The target is a MarR family transcriptional regulator from Alphaproteobacteria. The site is a largely helical surface that combines nonpolar side chains with serines and arginines, and the binder is a 121-residue nanobody. All structures and binding outcomes here are computed, not measured.

Target sequence: MHMLGRLRAKHFYTPVMADRAMDVMLSLFVGELQSSPVSDTALAVGNMLSPEEATAVIDRLVQAGLVAVSGEEPERRTVGLTPLGSARMRSYVSDYPDV

Starting nanobody: QVQLQESGGGLVQPGGSLRLSCAASGRISSKSLMSWFRQAPGKEREFVAVAGRGGAGTFYADSVQGRFTVSRDDAKNTVYLQMNSLKPEDTAVYYCAIFNGRSVFDPPDYWGQGTQVTVSA

A model of the two together, with the target as the first chain:
Amino acid sequence: MHMLGRLRAKHFYTPVMADRAMDVMLSLFVGELQSSPVSDTALAVGNMLSPEEATAVIDRLVQAGLVAVSGEEPERRTVGLTPLGSARMRSYVSDYPDV
Amino acid sequence: QVQLQESGGGLVQPGGSLRLSCAASGRISSKSLMSWFRQAPGKEREFVAVAGRGGAGTFYADSVQGRFTVSRDDAKNTVYLQMNSLKPEDTAVYYCAIFNGRSVFDPPDYWGQGTQVTVSA
Repeated sequence: MHMLGRLRAKHFYTPVMADRAMDVMLSLFVGELQSSPVSDTALAVGNMLSPEEATAVIDRLVQAGLVAVSGEEPERRTVGLTPLGSARMRSYVSDYPDV
Repeated sequence: QVQLQESGGGLVQPGGSLRLSCAASGRISSKSLMSWFRQAPGKEREFVAVAGRGGAGTFYADSVQGRFTVSRDDAKNTVYLQMNSLKPEDTAVYYCAIFNGRSVFDPPDYWGQGTQVTVSA
């Protein structure tokens, strides 16, 4: 097990969940910058998540108001940043300009 | 340690305009986001608009896009919300809020007490 799996996030998430949520947010931010729609399946595969893990992360981000999902059919839904999510990611990456 | 003071709420007719202000006392981050939320009676608080420092972009909920303009005066630590073409469904308590932390996932660090906006004939 890699050491990242044993670290605890300061924000009351498990270390694994916090890492997964940021990876998903970064994927969506890149998709937004490239005008490339991102499906929930692409997020799962690209971030090495099972369908259940991806759903859990996405649901948490929807509850936080950072992400929205469109479409009704499994594996055909589009996931994107909300306006607030875009603002938060833009502020975040300005601290890390090589992202 | 940051206190937020909203002002500018009131009663206005449909189609009218109001300008809200919110001044922050105390130190806020150079990466802060100053934002507006609103809560109508019996509904959950919802995002309205957000502005980053120094012209770093503005973002709006779909329901207000094109009608509302958020702006900041960073020298005064003040955020404004210009509300035009007001509709009865804009009736709510409007809250100023600051995202001052470094985590993308944290809720706003500071909230104002709210200012009432009522749009009715």

Numbering runs sequentially along each chain and follows no antibody scheme. In the starting model, the binder's framework Phe47, CDR2 Phe59 and CDR1 Leu33 lie along the target helix spanning Pro83 to Tyr92, and binder Lys31 forms a backbone hydrogen bond with target Ser91. In CDR3, Phe99 rests against target Leu84 and Arg88, while Ser103, Val104 and Asp106 form backbone hydrogen bonds with that arginine. Binder Val104 and Phe105 also cover a nonpolar patch around target Met22.

## Design 1

The Leu33→Phe + Val50→Arg + Phe99→Ile + Ser103→Tyr variant's predicted engagement with the target fades sharply relative to the start. Binder Leu33 originally meets target Ala87, Arg88 and Ser91, and the other mutated positions also adjoin this helix. The variant cannot be placed reliably, so no single mutation can be blamed.

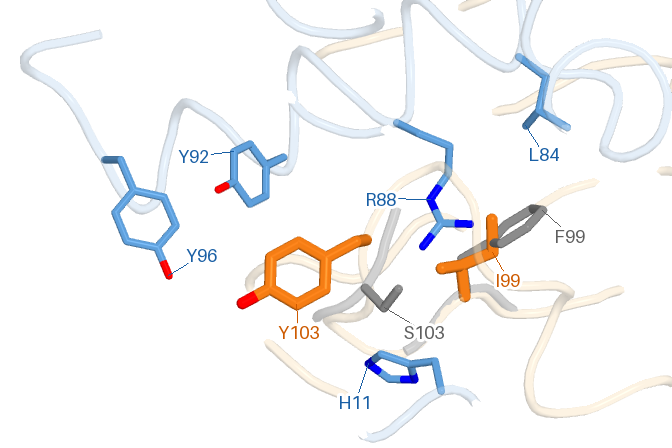
Ser103→Tyr and Phe99→Ile are overlaid on the earlier pose, with old side chains gray, new ones orange and target residues, including Leu84, Arg88 and Tyr92, blue. In every panel, a dashed line is a polar contact in that particular model; the text follows the consensus of the predictions, so the two can differ.

## Design 2

With Lys31→Arg + Phe59→Leu, predicted affinity for the target worsens. Binder Arg31 only grazes target Ser91, losing the backbone hydrogen bond. Binder Leu59 keeps target Pro83, Ser86 and Ala87 but no longer reaches Arg90, and binder Leu33 loses Ala87. Either mutation could loosen the hold on the helix.

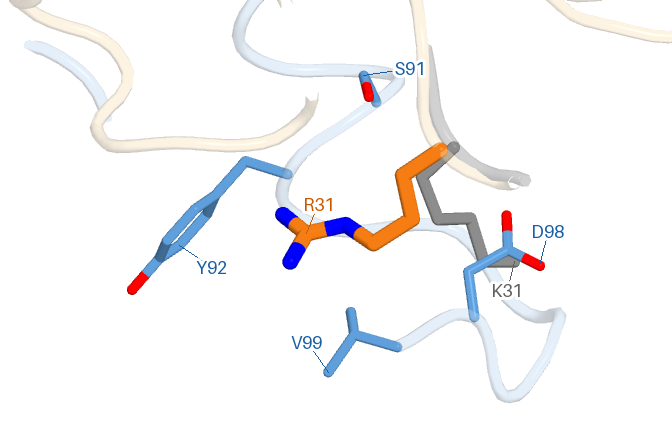
Lys31→Arg is shown near target Ser91, Tyr92 and Asp98, with the old binder overlaid on the new pose.

## Design 3

Against the target, the Phe99→Tyr + Asn100→Glu + Ser103→Tyr + Val104→Pro form is predicted to perform on a par with the start. Binder Tyr99, Tyr103 and Pro104 preserve their predecessors' contacts, and position 100 still has no steady partner. As the pose shifts, Pro104 gains target Met25 and Phe105 gains target Ala18, while binder Lys31, Leu33 and Phe59 lose helix contacts. These changes may cancel out, and the starting design is retained.

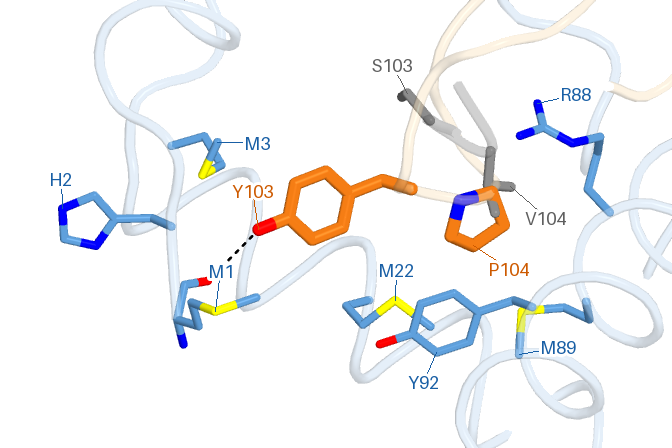
Val104→Pro and Ser103→Tyr are shown with target Met22, Arg88, Met89 and Tyr92.

## Design 4

On this prediction, Leu33→Phe would make binding much weaker. Leucine fits against target Ala87, Arg88 and Ser91, whereas phenylalanine leaves the binder without a dependable placement. Both are nonpolar, so size or shape is the likely problem. This mutation could also suffice to explain Design 1.

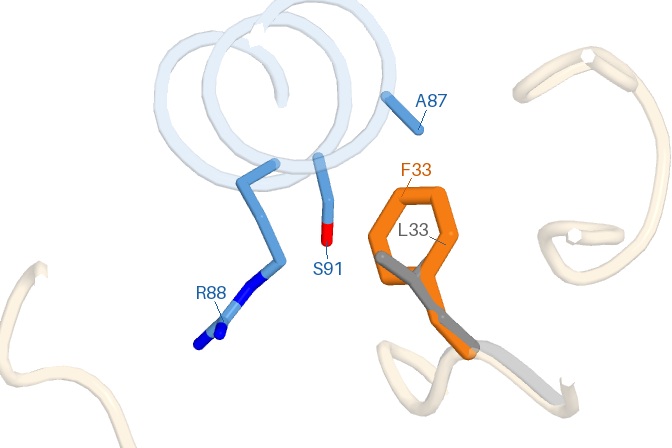
Leu33→Phe is overlaid on the earlier pose beside target Ala87, Arg88 and Ser91.

## Design 5

In the model, the Phe105→Leu variant looks like a better binder than the start. The phenylalanine spans target Ala21, Met22, Met25, Leu61 and Leu66; leucine keeps Ala21 and Met22, gives up the rest and adds Ala18. A smaller, branched side chain may sit more comfortably on this nonpolar patch despite its shorter reach. This becomes the best design so far, and Leu105 is carried forward.

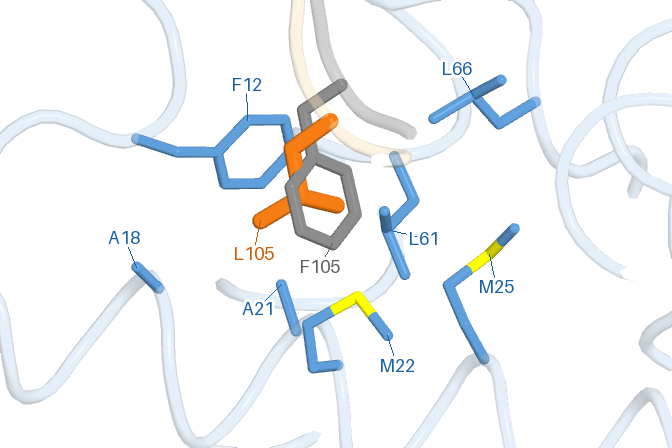
Phe105→Leu is shown among target Ala18, Ala21, Met22, Met25, Leu61 and Leu66.

## Design 6

If this binder is mutated by Lys31→Leu, it is expected to bind about as strongly. The backbone hydrogen bond with target Ser91 survives, and leucine adds contact with target Asp95. The lysine's charge appears dispensable, but the mutation is not adopted here.

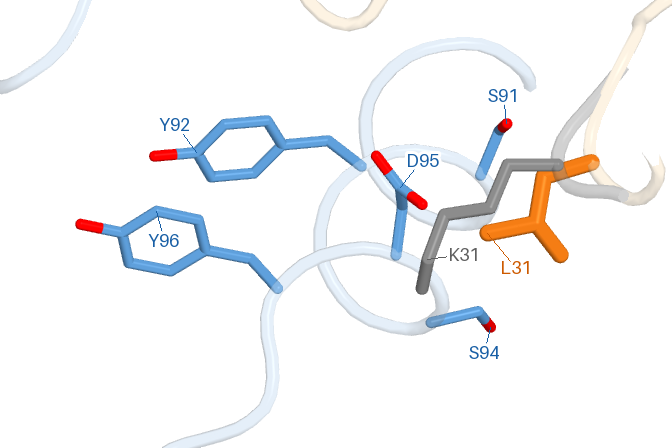
Lys31→Leu is shown near target Ser91, Ser94 and Asp95.

## Design 7

The Phe59→His variant's engagement with the target is predicted to fade. Histidine gains a hydrogen bond to target Ser86 but gives up Pro83, which binder Phe47 now contacts. Binder Lys31 loses its bond to target Ser91, and binder Leu33 loses target Ala87 and Arg88. The new polar contact apparently does not repay the lost packing, and Phe59 stays.

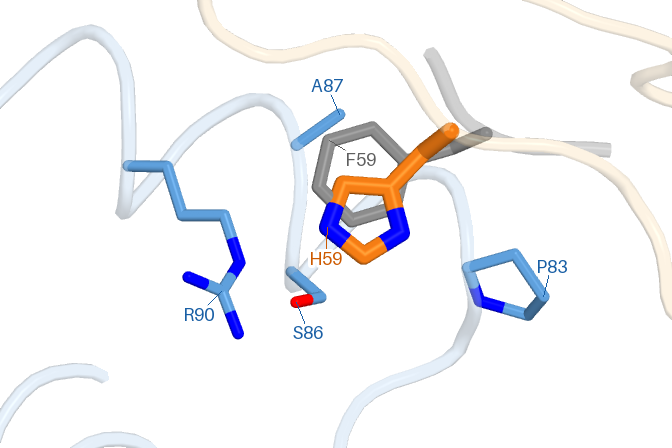
Phe59→His is shown against target Pro83, Ser86, Ala87 and Arg90.

## Design 8

With Arg53→Tyr, computed affinity for the target is maintained. Neither side chain makes a steady target contact from this CDR2 position, which plausibly explains the tolerance. The best design so far is unchanged.

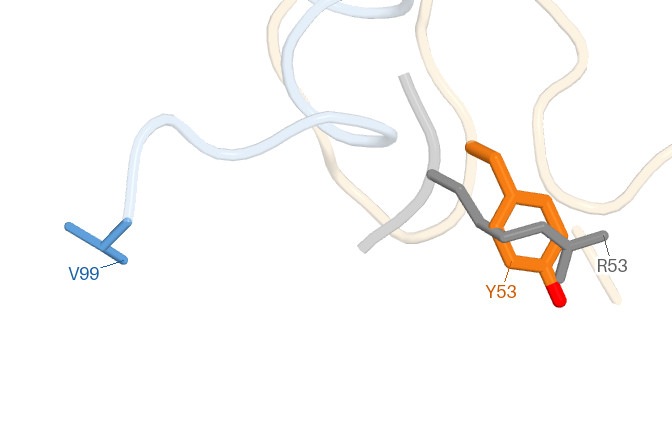
Arg53→Tyr is shown with target Val99.

## Design 9

Against the target, the Arg53→Phe + Gly55→Lys + Val104→Glu + Asp106→Ala form is predicted to perform far worse than the best design so far. No reliable complex emerges. Binder positions 53 and 55 have no steady contacts beforehand, whereas Val104 and Asp106 both bond to target Arg88. Placing a carboxylate where Val104 meets target Met22, Met89 and Tyr92 is a plausible cost, though it is not tested alone.

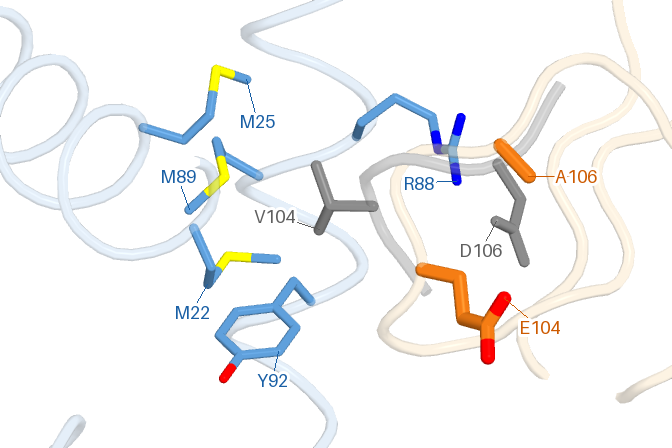
Val104→Glu and Asp106→Ala are shown with target Met22, Arg88, Met89 and Tyr92.

## Design 10

On this prediction, Ser30→Lys + Leu33→Arg would weaken binding greatly. In the best design so far, binder Ser30 hydrogen-bonds to target Asp98 and binder Leu33 lies against target Arg88. An arginine at 33 could bring both crowding and charge repulsion, but the variant's placement is uncertain and the mutations cannot be separated.

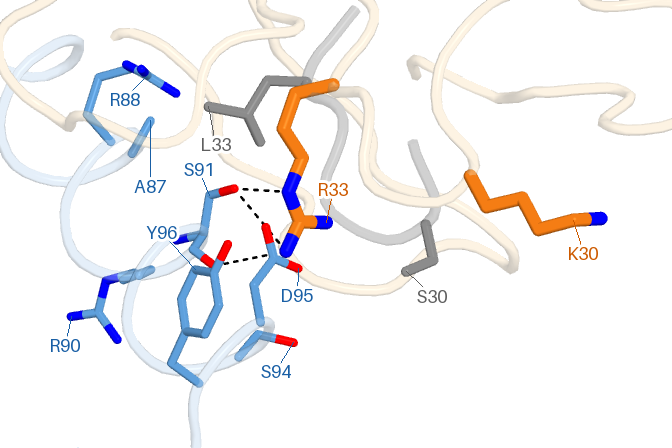
Leu33→Arg and Ser30→Lys are shown near target Ala87, Arg88, Ser91 and Asp95.

## Design 11

As modelled, the Arg53→Asp + Phe99→Ala variant looks like a much worse binder than the best design so far. It finds no well-defined position on the target. Alanine removes the ring that covers target Leu84 and Arg88, making it the likelier cause, although the charge reversal at binder position 53 may contribute.

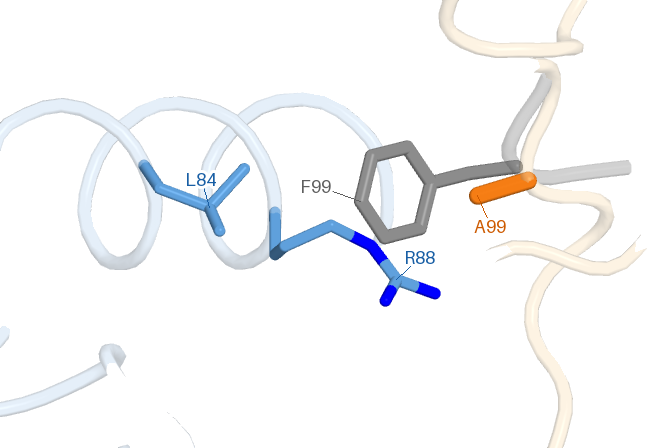
Phe99→Ala is overlaid on the earlier pose beside target Leu84 and Arg88.

## Design 12

If the binder carries Phe99→Thr + Gly101→Phe, it is expected to bind far less strongly. Its bound arrangement is unresolved. Small, polar threonine may cover target Leu84 and Arg88 poorly, while a ring replacing binder Gly101, which only brushes Arg88, could crowd or reshape CDR3.

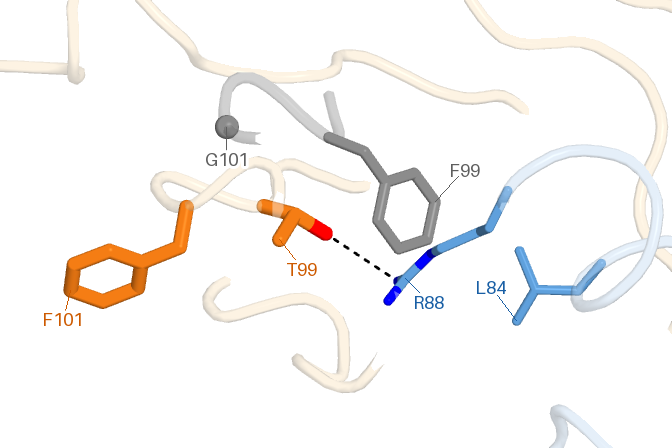
Phe99→Thr and Gly101→Phe are shown with target Leu84 and Arg88.

## Design 13

The Lys31→Asp + Ala56→Gln + Arg102→Tyr + Ser103→Trp variant's predicted engagement with the target falls steeply. In a shifted pose, binder Tyr102 reaches target Tyr96, and binder Trp103 meets target Leu4, Arg8 and Tyr92; Gln56 finds no steady partner. Binder Asp31 loses the bond to target Ser91 and sits close to the similarly charged target Asp95. That repulsion, or the shift itself, may outweigh the added aromatic contact.

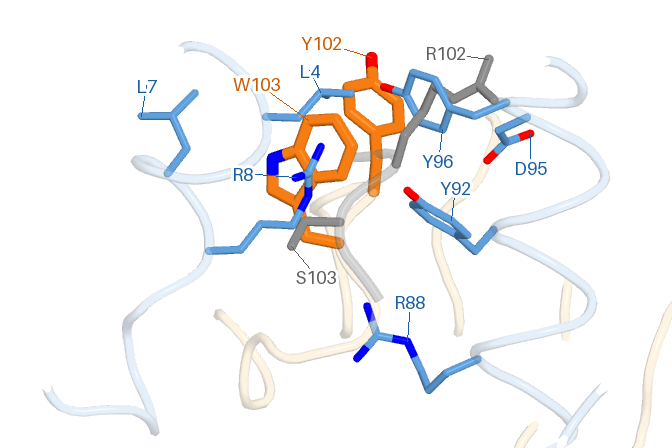
Ser103→Trp and Arg102→Tyr are shown with target Leu4, Arg8, Tyr92 and Tyr96.

## Design 14

With Ser30→Asp + Leu33→Asn + Phe99→Tyr + Ser103→Gly, predicted affinity worsens markedly. Without a trustworthy pose, the reasons are tentative: binder Asp30 may repel target Asp98, Asn33 replaces nonpolar packing with an amide, and Gly103 may slacken the loop that holds target Arg88. Tyr99 is less suspect, being tolerated in Design 3.

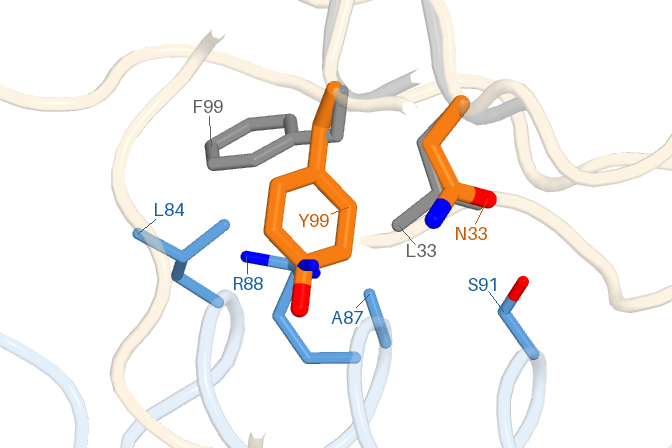
Leu33→Asn and Phe99→Tyr are overlaid on the earlier pose near target Leu84, Ala87, Arg88 and Ser91.

## Design 15

Against the target, the Ser30→Thr + Arg53→Leu + Phe59→Ile + Leu105→Tyr form is computed to perform far worse than the best design so far. The binder loses the ring lying between target Pro83 and Arg90 and presents a large, hydroxyl-bearing ring where leucine meets target Ala18, Ala21 and Met22. Either could hurt, but the modelled complex is too uncertain to tell.

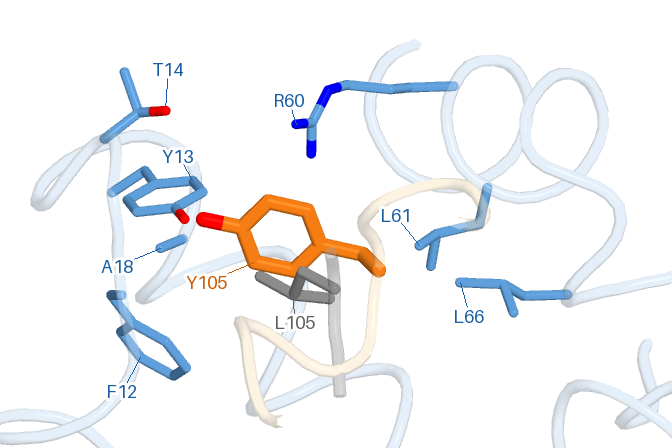
Leu105→Tyr is shown near target Phe12, Tyr13, Ala18 and Leu61.

## Design 16

On this prediction, Lys31→Leu + Gly52→Leu + Arg53→Tyr + Ser103→Thr would make binding stronger. Binder Leu52 reaches target Ala87, where glycine has no steady contact. Leu31 trades the bond with target Ser91 for contact with Asp95, Thr103 keeps the backbone bond to target Arg88, and Leu105 gains target Tyr13; Tyr53 remains without a steady partner. Because the mutations at 31 and 53 are neutral singly, Leu52, Thr103 or the combination probably accounts for the gain. All four are carried forward.

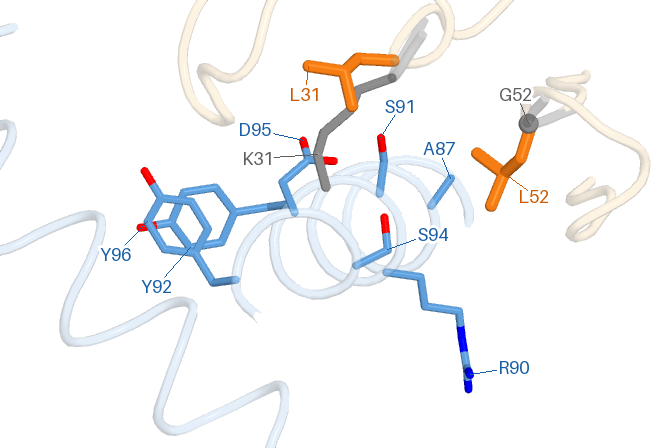
Lys31→Leu and Gly52→Leu are shown with target Ala87, Arg90, Ser91 and Asp95.

## Design 17

In the model, the Gly57→Asn + Phe99→Leu variant looks like a better binder than Design 16. Binder Asn57 only skims target Arg90. Leu99 keeps target Arg88 but releases Leu84, which the binder's framework Phe37 takes up. Binder Asn100 and Gly101 gain backbone hydrogen bonds with target Arg88 and Ser91, respectively, while Leu105 loses target Tyr13. The smaller leucine may let CDR3 settle closer, though neither mutation is tested alone. Both are kept.

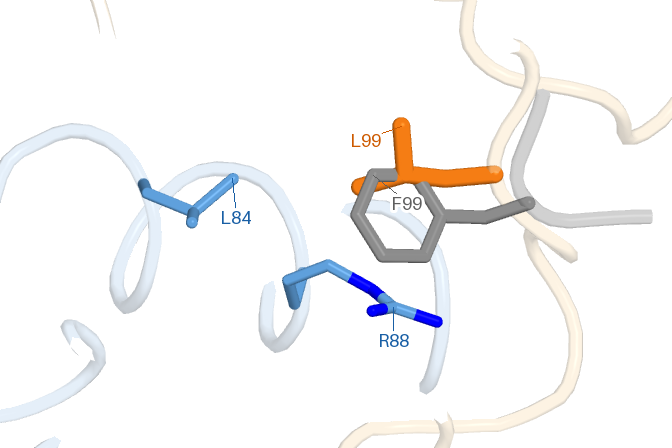
Phe99→Leu is shown beside target Leu84 and Arg88.

## Design 18

If this binder receives Leu33→Phe + Leu99→Phe + Thr103→Met + Leu105→Tyr, it is expected to bind much less strongly. No credible placement results. Phe33 is already damaging alone in Design 4, and methionine lacks the hydroxyl with which binder Thr103 now bonds to target Arg88. The return of rings at 99 and 105 may add to the loss.

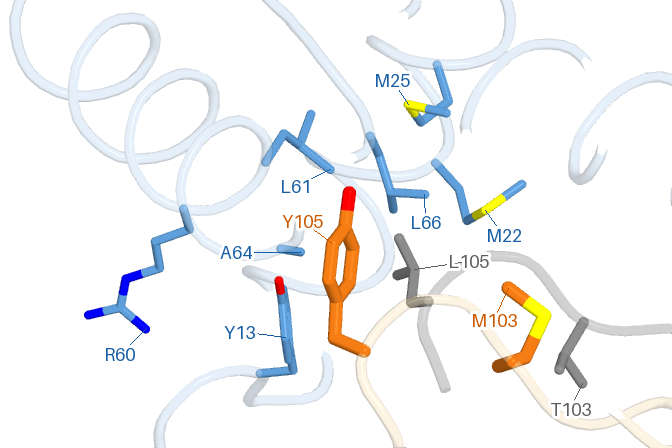
Leu105→Tyr and Thr103→Met are overlaid on the earlier pose near target Met22, Met25, Leu61 and Leu66.

## The final design and what the target favors

Design 17 is the best overall and is predicted to bind far better than the start, with a confidently modelled interface. It carries Lys31→Leu + Gly52→Leu + Arg53→Tyr + Gly57→Asn + Phe99→Leu + Ser103→Thr + Phe105→Leu.

Final nanobody: QVQLQESGGGLVQPGGSLRLSCAASGRISSLSLMSWFRQAPGKEREFVAVALYGGANTFYADSVQGRFTVSRDDAKNTVYLQMNSLKPEDTAVYYCAILNGRTVLDPPDYWGQGTQVTVSA

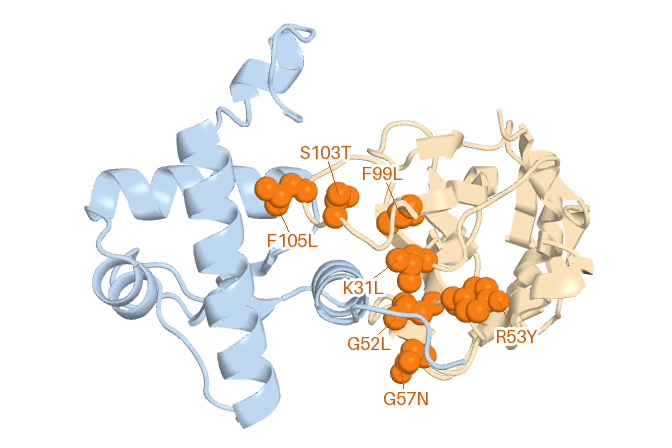
The whole final complex is shown with the target pale blue, the binder pale orange and side chains that differ from the start as orange spheres.

The predictions favor a CDR3 that surrounds target Arg88 with backbone hydrogen bonds at binder positions 100, 103, 104 and 106, supported by the Thr103 hydroxyl. Beside this polar center they favor modest nonpolar side chains: Leu99 against the arginine, Val104 against target Met22, Met25, Met89 and Tyr92, and Leu105 against target Ala18, Ala21 and Met22. Only the benefit of Leu105 is shown in isolation.

Along the helix, they favor leucine at binder position 33 and phenylalanine at 59, with framework Phe37 and Phe47 covering target Leu84 and Leu52 meeting target Arg90 and Ser91. Binder Leu31 and Tyr53 contact target Pro97, but neither helps alone.

They disfavor phenylalanine at binder position 33 and histidine at 59. Less certainly, since the evidence comes from combined mutations, they disfavor polar or charged residues at 33, aliphatic ones at 59, small or β-branched ones at 99, tyrosine at 105, and acidic residues at 30, 31 or 104, which would face the target's aspartates or its methionine-rich patch.